# Fitting a nanobody to a T9SS sorting domain

A surface that mixes nonpolar side chains with arginines, glutamines and exposed backbone sets a binder competing tasks: it must cover the greasy patches without leaving nearby polar groups unpartnered. The target here, a T9SS type A sorting domain-containing protein from Hymenobacter saemangeumensis, offers such a surface. All structures and outcomes below come from modelling, not from experiment.

Target sequence: AQQARALAGRLQLYPNPATGADVTVALAGLQPQPPIAGQLLDGVGRVVQQLTLRVQGGEARSLLPLQGLPAGVYTLRLLPAEGPVTKRLVRQ

Starting nanobody: EVQLQASGGGLVQAGGSLRLSCAASRSIFDAEFMGWYRQAPGKQRELVASIFRGDNTVYPDSVKGRFAISRDNAENTVYLQMNSLKPEDTAVYYCNTGYEGEEIFWGQGTQVTVSS

Numbering is sequential along each chain, not by an antibody scheme. Target residues are marked as such; all others belong to the nanobody.

Initially, CDR1 and CDR2 meet target Arg77, Leu79 and Pro84, while CDR3 lies along the target's N-terminus. Each variant is built on, and compared with, the best design so far, called the template.

## p.Asn56Val + p.Ile104Val

The double swap p.Asn56Val + p.Ile104Val underperforms in silico. In the template, Asn56 of CDR2 hydrogen-bonds to target Arg77, and Ile104 of CDR3 rests on target Ala4 and Gly83. Valine removes a polar group at one site and a carbon at the other. The variant has no reliable pose, and neither swap can be singled out.

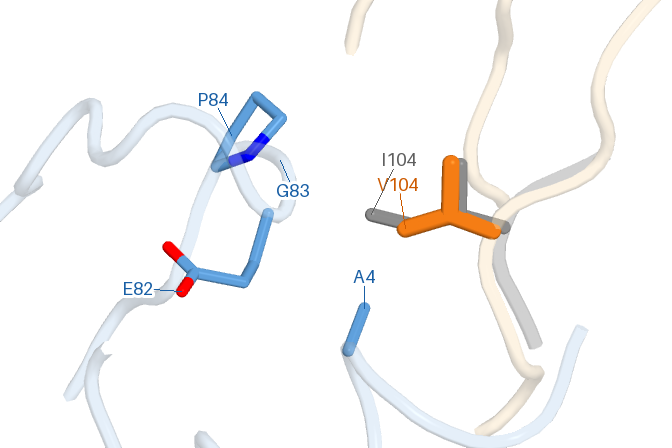
The p.Ile104Val swap, overlaid on the template's pose near target Ala4, Gly83 and Pro84, with the old side chain gray, the new one orange and target residues blue. The close-ups each come from a single predicted structure, whose polar contacts are dashed; the text counts only contacts that most of the models share.

## p.Asn56Phe

Alone, p.Asn56Phe gives a predicted loss. No dependable pose emerges, but a phenyl ring cannot reproduce the amide's hydrogen bond to target Arg77, which may account for the result.

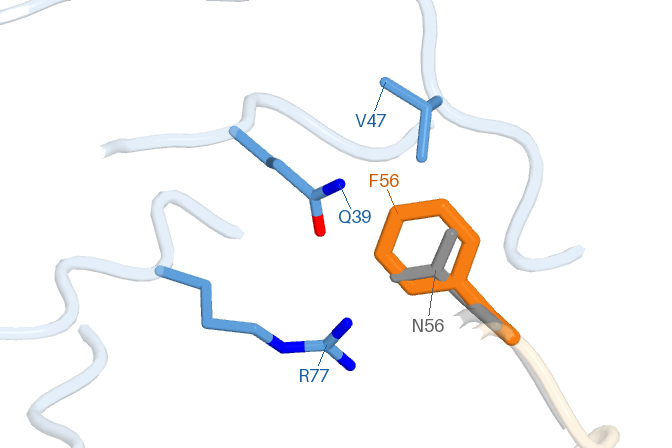
The p.Asn56Phe swap, overlaid on the template's pose near target Gln39, Val47 and Arg77.

## p.Glu102Asp

With p.Glu102Asp in CDR3, the nanobody is expected to be a stronger binder. Glu102 only grazes target Arg5, whereas Asp102 forms a main-chain hydrogen bond with target Ala6. Ile104 trades its packing on target Ala4 for backbone pairing with it, and Glu103 moves from target Ala1 to Gln3. The charge is unchanged, so the shorter side chain probably lets the loop settle against the target's backbone. This variant becomes the template.

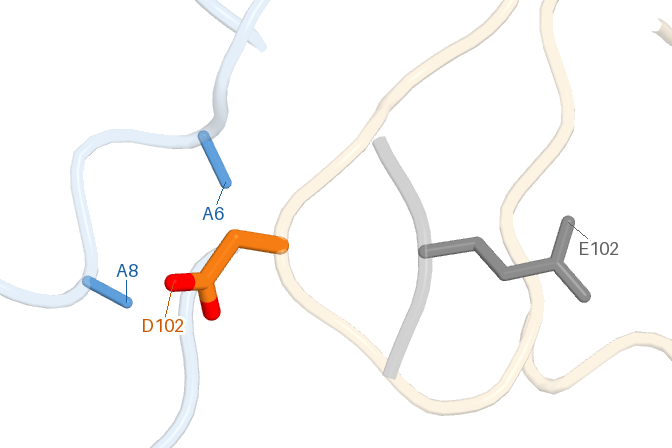
The p.Glu102Asp swap near target Ala6 and Ala8, with the earlier binder overlaid on the variant's pose.

## p.Phe105Tyr

The swap p.Phe105Tyr is roughly neutral in silico. Both rings lie against target Gln3 from the end of CDR3, and the added hydroxyl finds no evident partner. The template keeps Phe105.

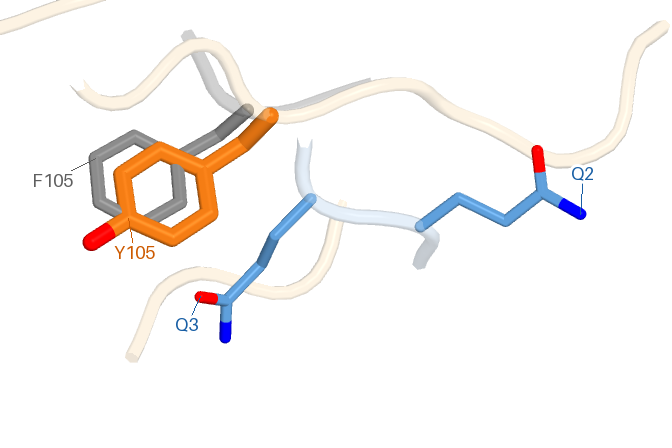
The p.Phe105Tyr swap beside target Gln2 and Gln3.

## p.Asn56Asp + p.Phe105His

Combining p.Asn56Asp + p.Phe105His leaves predicted binding about level. Asp56 turns the hydrogen bond with target Arg77 into a salt bridge, but His105 holds no lasting contact. Framework Tyr37 and Gln44 gain contacts, while Leu47 and Phe52 leave target Leu79. These effects may cancel, and neither swap is kept.

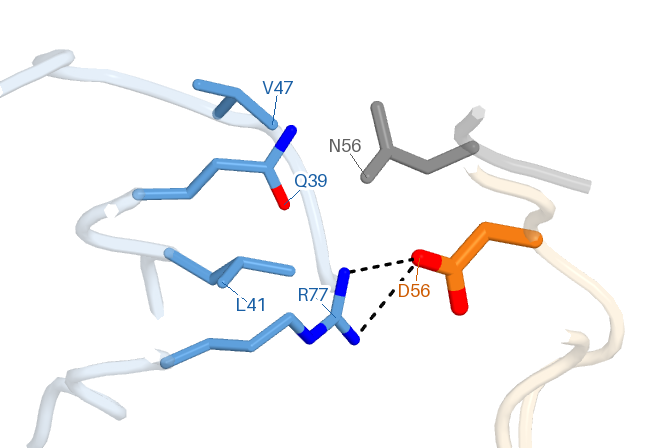
The p.Asn56Asp swap among target Gln39, Leu41, Val47 and Arg77.

## p.Phe33Leu

In CDR1, p.Phe33Leu is expected to make a weaker binder. Phe33 covers target Pro84, a common pairing of rings. Leucine is also nonpolar, but its shape may fit less well; without a trustworthy pose, this remains conjecture.

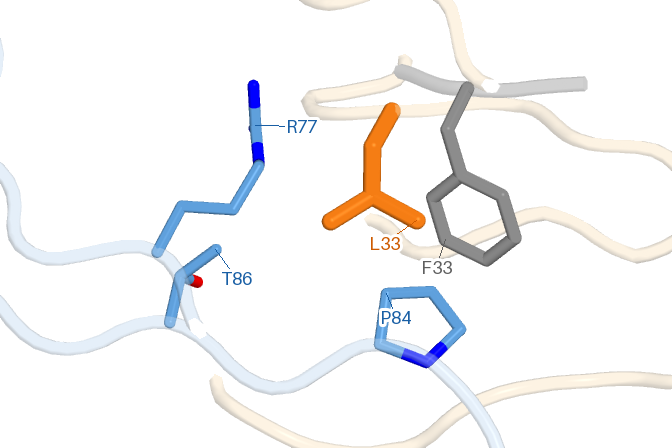
The p.Phe33Leu swap near target Arg77, Pro84 and Thr86.

## p.Phe52Asn + p.Phe105Met

A large predicted loss follows p.Phe52Asn + p.Phe105Met. Gone are the CDR2 ring that spans target Arg77, Leu79 and Pro84 and the CDR3 ring on target Gln3. The complex cannot be modelled with confidence, and either swap could be responsible.

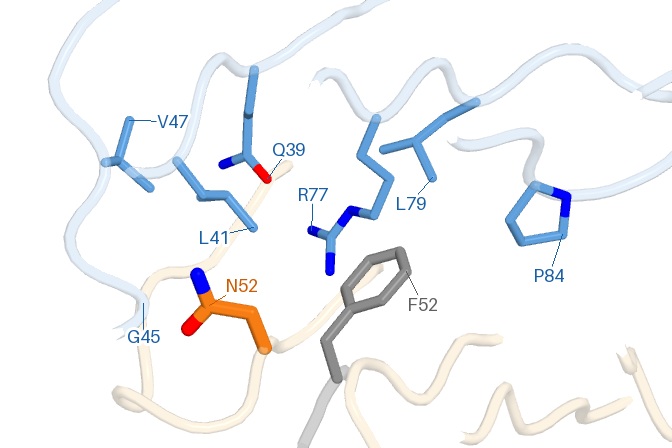
The p.Phe52Asn swap near target Arg77, Leu79 and Pro84.

## p.Phe105Leu

By itself, p.Phe105Leu underperforms by a wide margin in silico. The contact with target Gln3 gives way to an uncertain pose. Since tyrosine is tolerated, as is histidine alongside Asp56, this position seems to need a flat ring more than hydrophobicity.

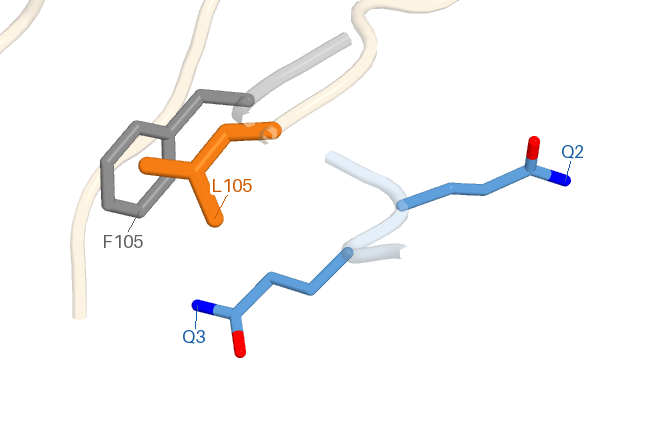
The p.Phe105Leu swap beside target Gln2 and Gln3.

## p.Ser50Thr + p.Phe52Asp

The CDR2 pair p.Ser50Thr + p.Phe52Asp outperforms the template in silico. Asp52 gives up the ring's contacts with target Leu79 and Pro84 but forms a salt bridge with target Arg77. Thr50, with its extra methyl, packs against target Leu79, which serine only brushes, and Asn56 now meets target Val47. The pair plausibly divides the work, one residue answering the charge and the other the nonpolar patch. Both enter the template.

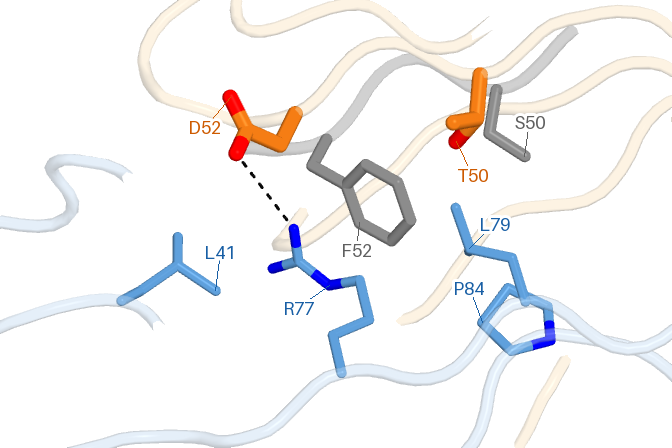
The p.Ser50Thr + p.Phe52Asp swaps near target Leu41, Arg77, Leu79 and Pro84.

## p.Asp102Val

With p.Asp102Val, a much weaker binder is expected. In the current template Asp102 lies against target Ala8, while valine finds no stable contact. New contacts from Tyr37 to target Pro84 and from the Gly101 backbone to target Thr86 evidently fail to compensate.

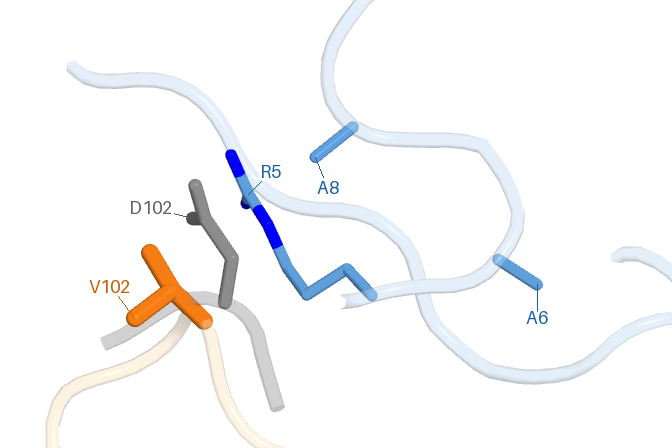
The p.Asp102Val swap near target Arg5, Ala6 and Ala8.

## p.Asp102Gln

The swap p.Asp102Gln brings a predicted loss. Glutamine is polar, yet it too lets go of target Ala8. Taken with glutamate and valine, it suggests that this position favors a side chain both short and polar, perhaps specifically a carboxylate.

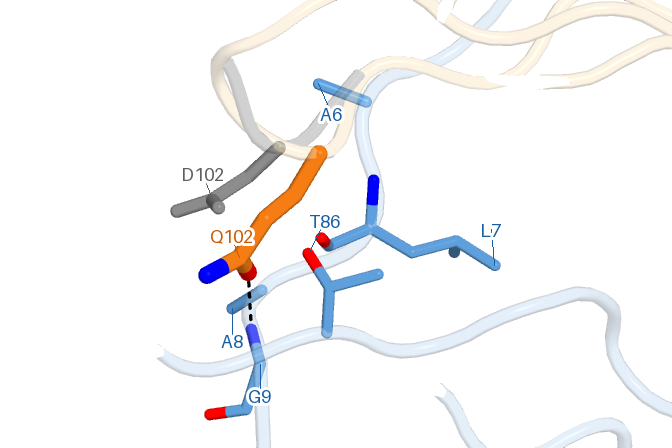
The p.Asp102Gln swap near target Ala6, Ala8 and Thr86.

## p.Phe33Ile

For p.Phe33Ile, the outcome is a predicted gain. Ile33 retains target Pro84 and also reaches target Arg77. Leu47 leaves target Leu79, but Asp102 now packs on target Val85 and hydrogen-bonds to both the backbone and side chain of target Thr86. Branching close to the backbone may suit this spot better than leucine's shape, although leucine was tried on an earlier template. Ile33 is carried forward.

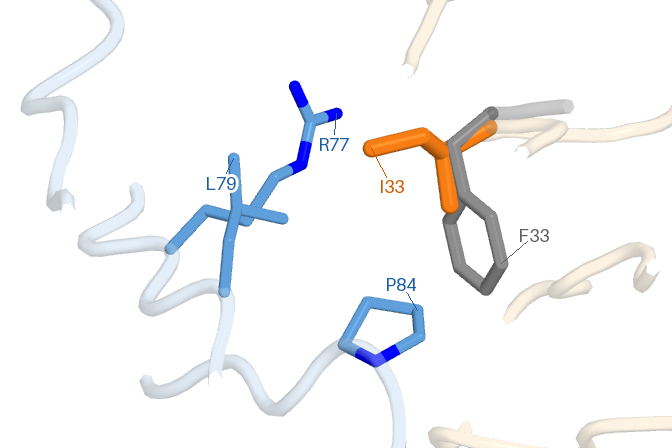
The p.Phe33Ile swap near target Arg77, Leu79 and Pro84.

## p.Phe105Pro

Introducing p.Phe105Pro causes a large predicted loss. The contact with target Gln3 disappears, the pose shifts, and Asp102 separates from target Val85 and Thr86. Proline lacks both an aromatic ring and a backbone NH, and its rigidity may distort CDR3.

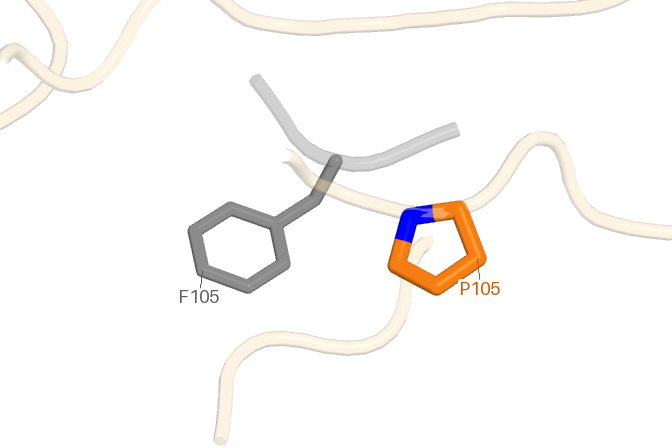
The p.Phe105Pro swap, with the earlier binder overlaid on the variant's pose and no target residue near enough to draw.

## p.Asp52Phe

The reversion p.Asp52Phe is expected to give a far weaker binder. It removes the salt bridge to target Arg77, and no credible pose remains. Phenylalanine serves in earlier templates, so its cost presumably depends on its surroundings, which now include Thr50 and Ile33.

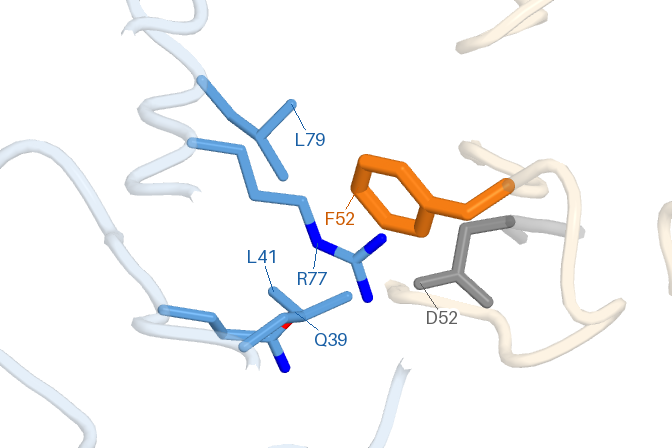
The p.Asp52Phe swap among target Gln39, Leu41, Arg77 and Leu79.

## p.Asp52Arg

The charge reversal p.Asp52Arg underperforms severely in silico. Its pose is unresolved, but replacing the acidic partner of target Arg77 with a bulky cation would be expected to turn attraction into repulsion.

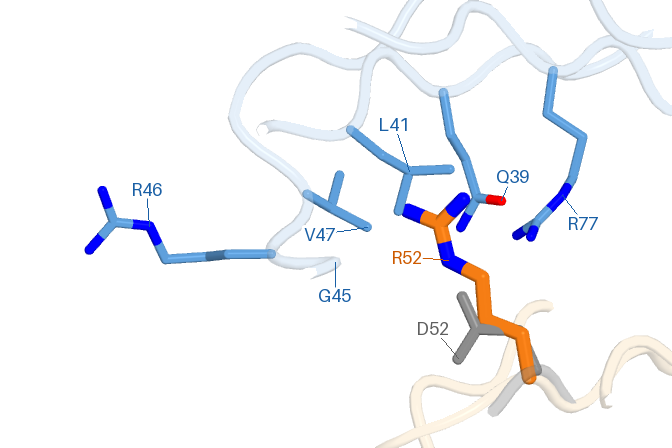
The p.Asp52Arg swap, overlaid on the template's pose near target Leu41, Val47 and Arg77.

## p.Val58Thr

In CDR2, p.Val58Thr yields a predicted loss. Val58 packs against target Gln39 and Leu79. Threonine, similar in shape, keeps the leucine contact and hydrogen-bonds to the glutamine. However, Asp102, Phe105 and Trp106 lose contacts with target Val85, Gln3 and Gln2, respectively. The local change does not readily explain these distant effects, but an added hydrogen bond clearly need not improve a design.

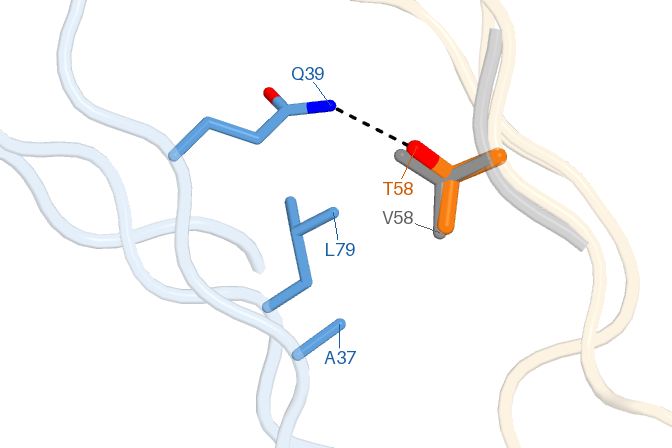
The p.Val58Thr swap near target Ala37, Gln39 and Leu79.

## p.Asp102Trp + p.Ile104Ser

Together, p.Asp102Trp + p.Ile104Ser are expected to make a weaker binder. Trp102 merely skims target Ala6, forfeiting the hydrogen bonds to target Thr86. Ser104 loses the backbone pairing with target Ala4 and the packing on target Gly83 and Pro84. Phe105 and Trp106 also lose contacts, suggesting that the whole segment loosens, though each swap's share is unknown.

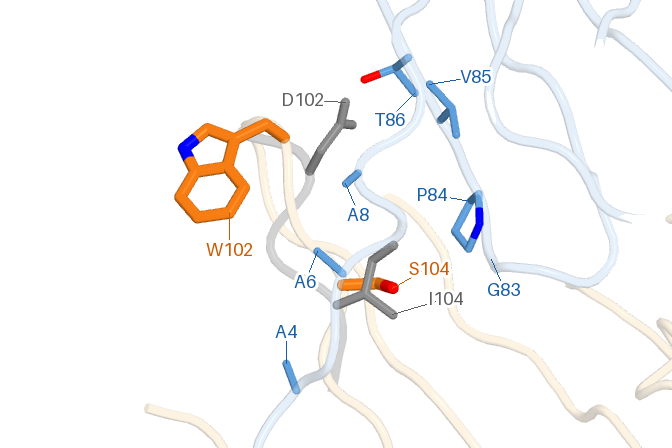
The p.Asp102Trp + p.Ile104Ser swaps near target Ala4, Ala6, Pro84 and Thr86.

## p.Asn56Trp

The p.Asn56Trp variant underperforms in silico. By now Asn56 hydrogen-bonds to the backbone of target Gly45 and touches target Val47. Tryptophan keeps the latter contact and reaches target Gln50 but drops the hydrogen bond, while Val58 leaves target Gln39 and Asp102 leaves target Val85. As with phenylalanine, bulk appears a poor substitute for a small polar group.

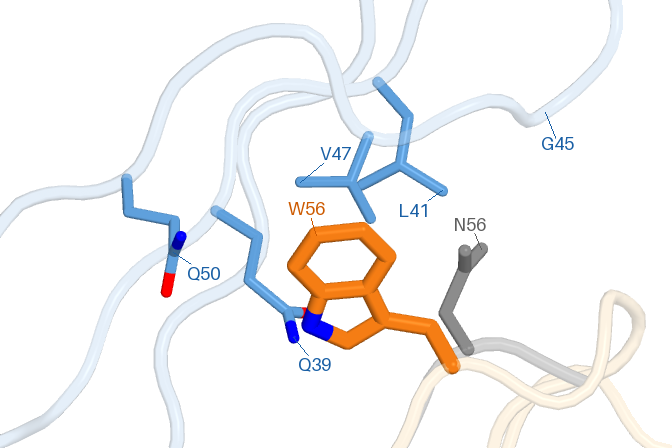
The p.Asn56Trp swap near target Gly45, Val47 and Gln50.

## The resulting design

The best design carries p.Phe33Ile + p.Ser50Thr + p.Phe52Asp + p.Glu102Asp. It is expected to be a far stronger binder than the starting nanobody, and its interface is modelled with confidence.

Final nanobody: EVQLQASGGGLVQAGGSLRLSCAASRSIFDAEIMGWYRQAPGKQRELVATIDRGDNTVYPDSVKGRFAISRDNAENTVYLQMNSLKPEDTAVYYCNTGYEGDEIFWGQGTQVTVSS

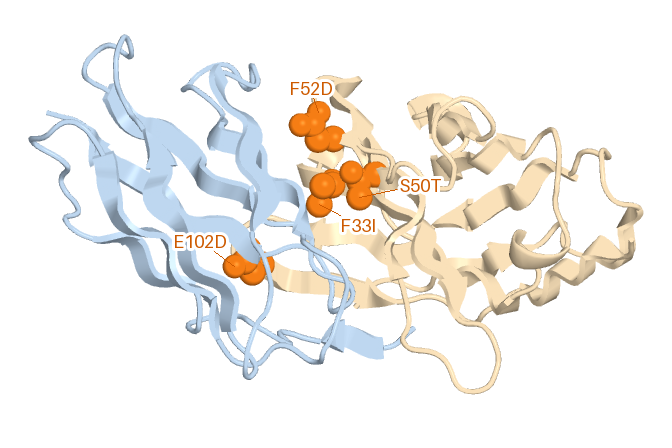
The whole final complex, with the target pale blue, the nanobody pale orange and the side chains that differ from the start as orange spheres.

## What this target asks of a binder

The predictions favor an acid at position 52, paired with target Arg77, and nonpolar packing nearby: Ile33 on target Pro84 and Val58 on target Leu79. Thr50 arrives with Asp52, but its own contribution is untested. Position 56 does best when small and polar.

In CDR3, they favor a short aspartate at 102 bonding to target Thr86, and an aromatic ring at 105 beside target Gln3. Ile104 and framework Trp106 pair their backbones with the target's N-terminus; Ile104 also covers target Gly83 and Pro84, though it is never varied alone.

The models argue against a cation or a restored ring at 52, bulky aromatics at 56, threonine at 58, longer or nonpolar residues at 102, and leucine or proline at 105. At 33, even the isomers leucine and isoleucine should not be assumed interchangeable.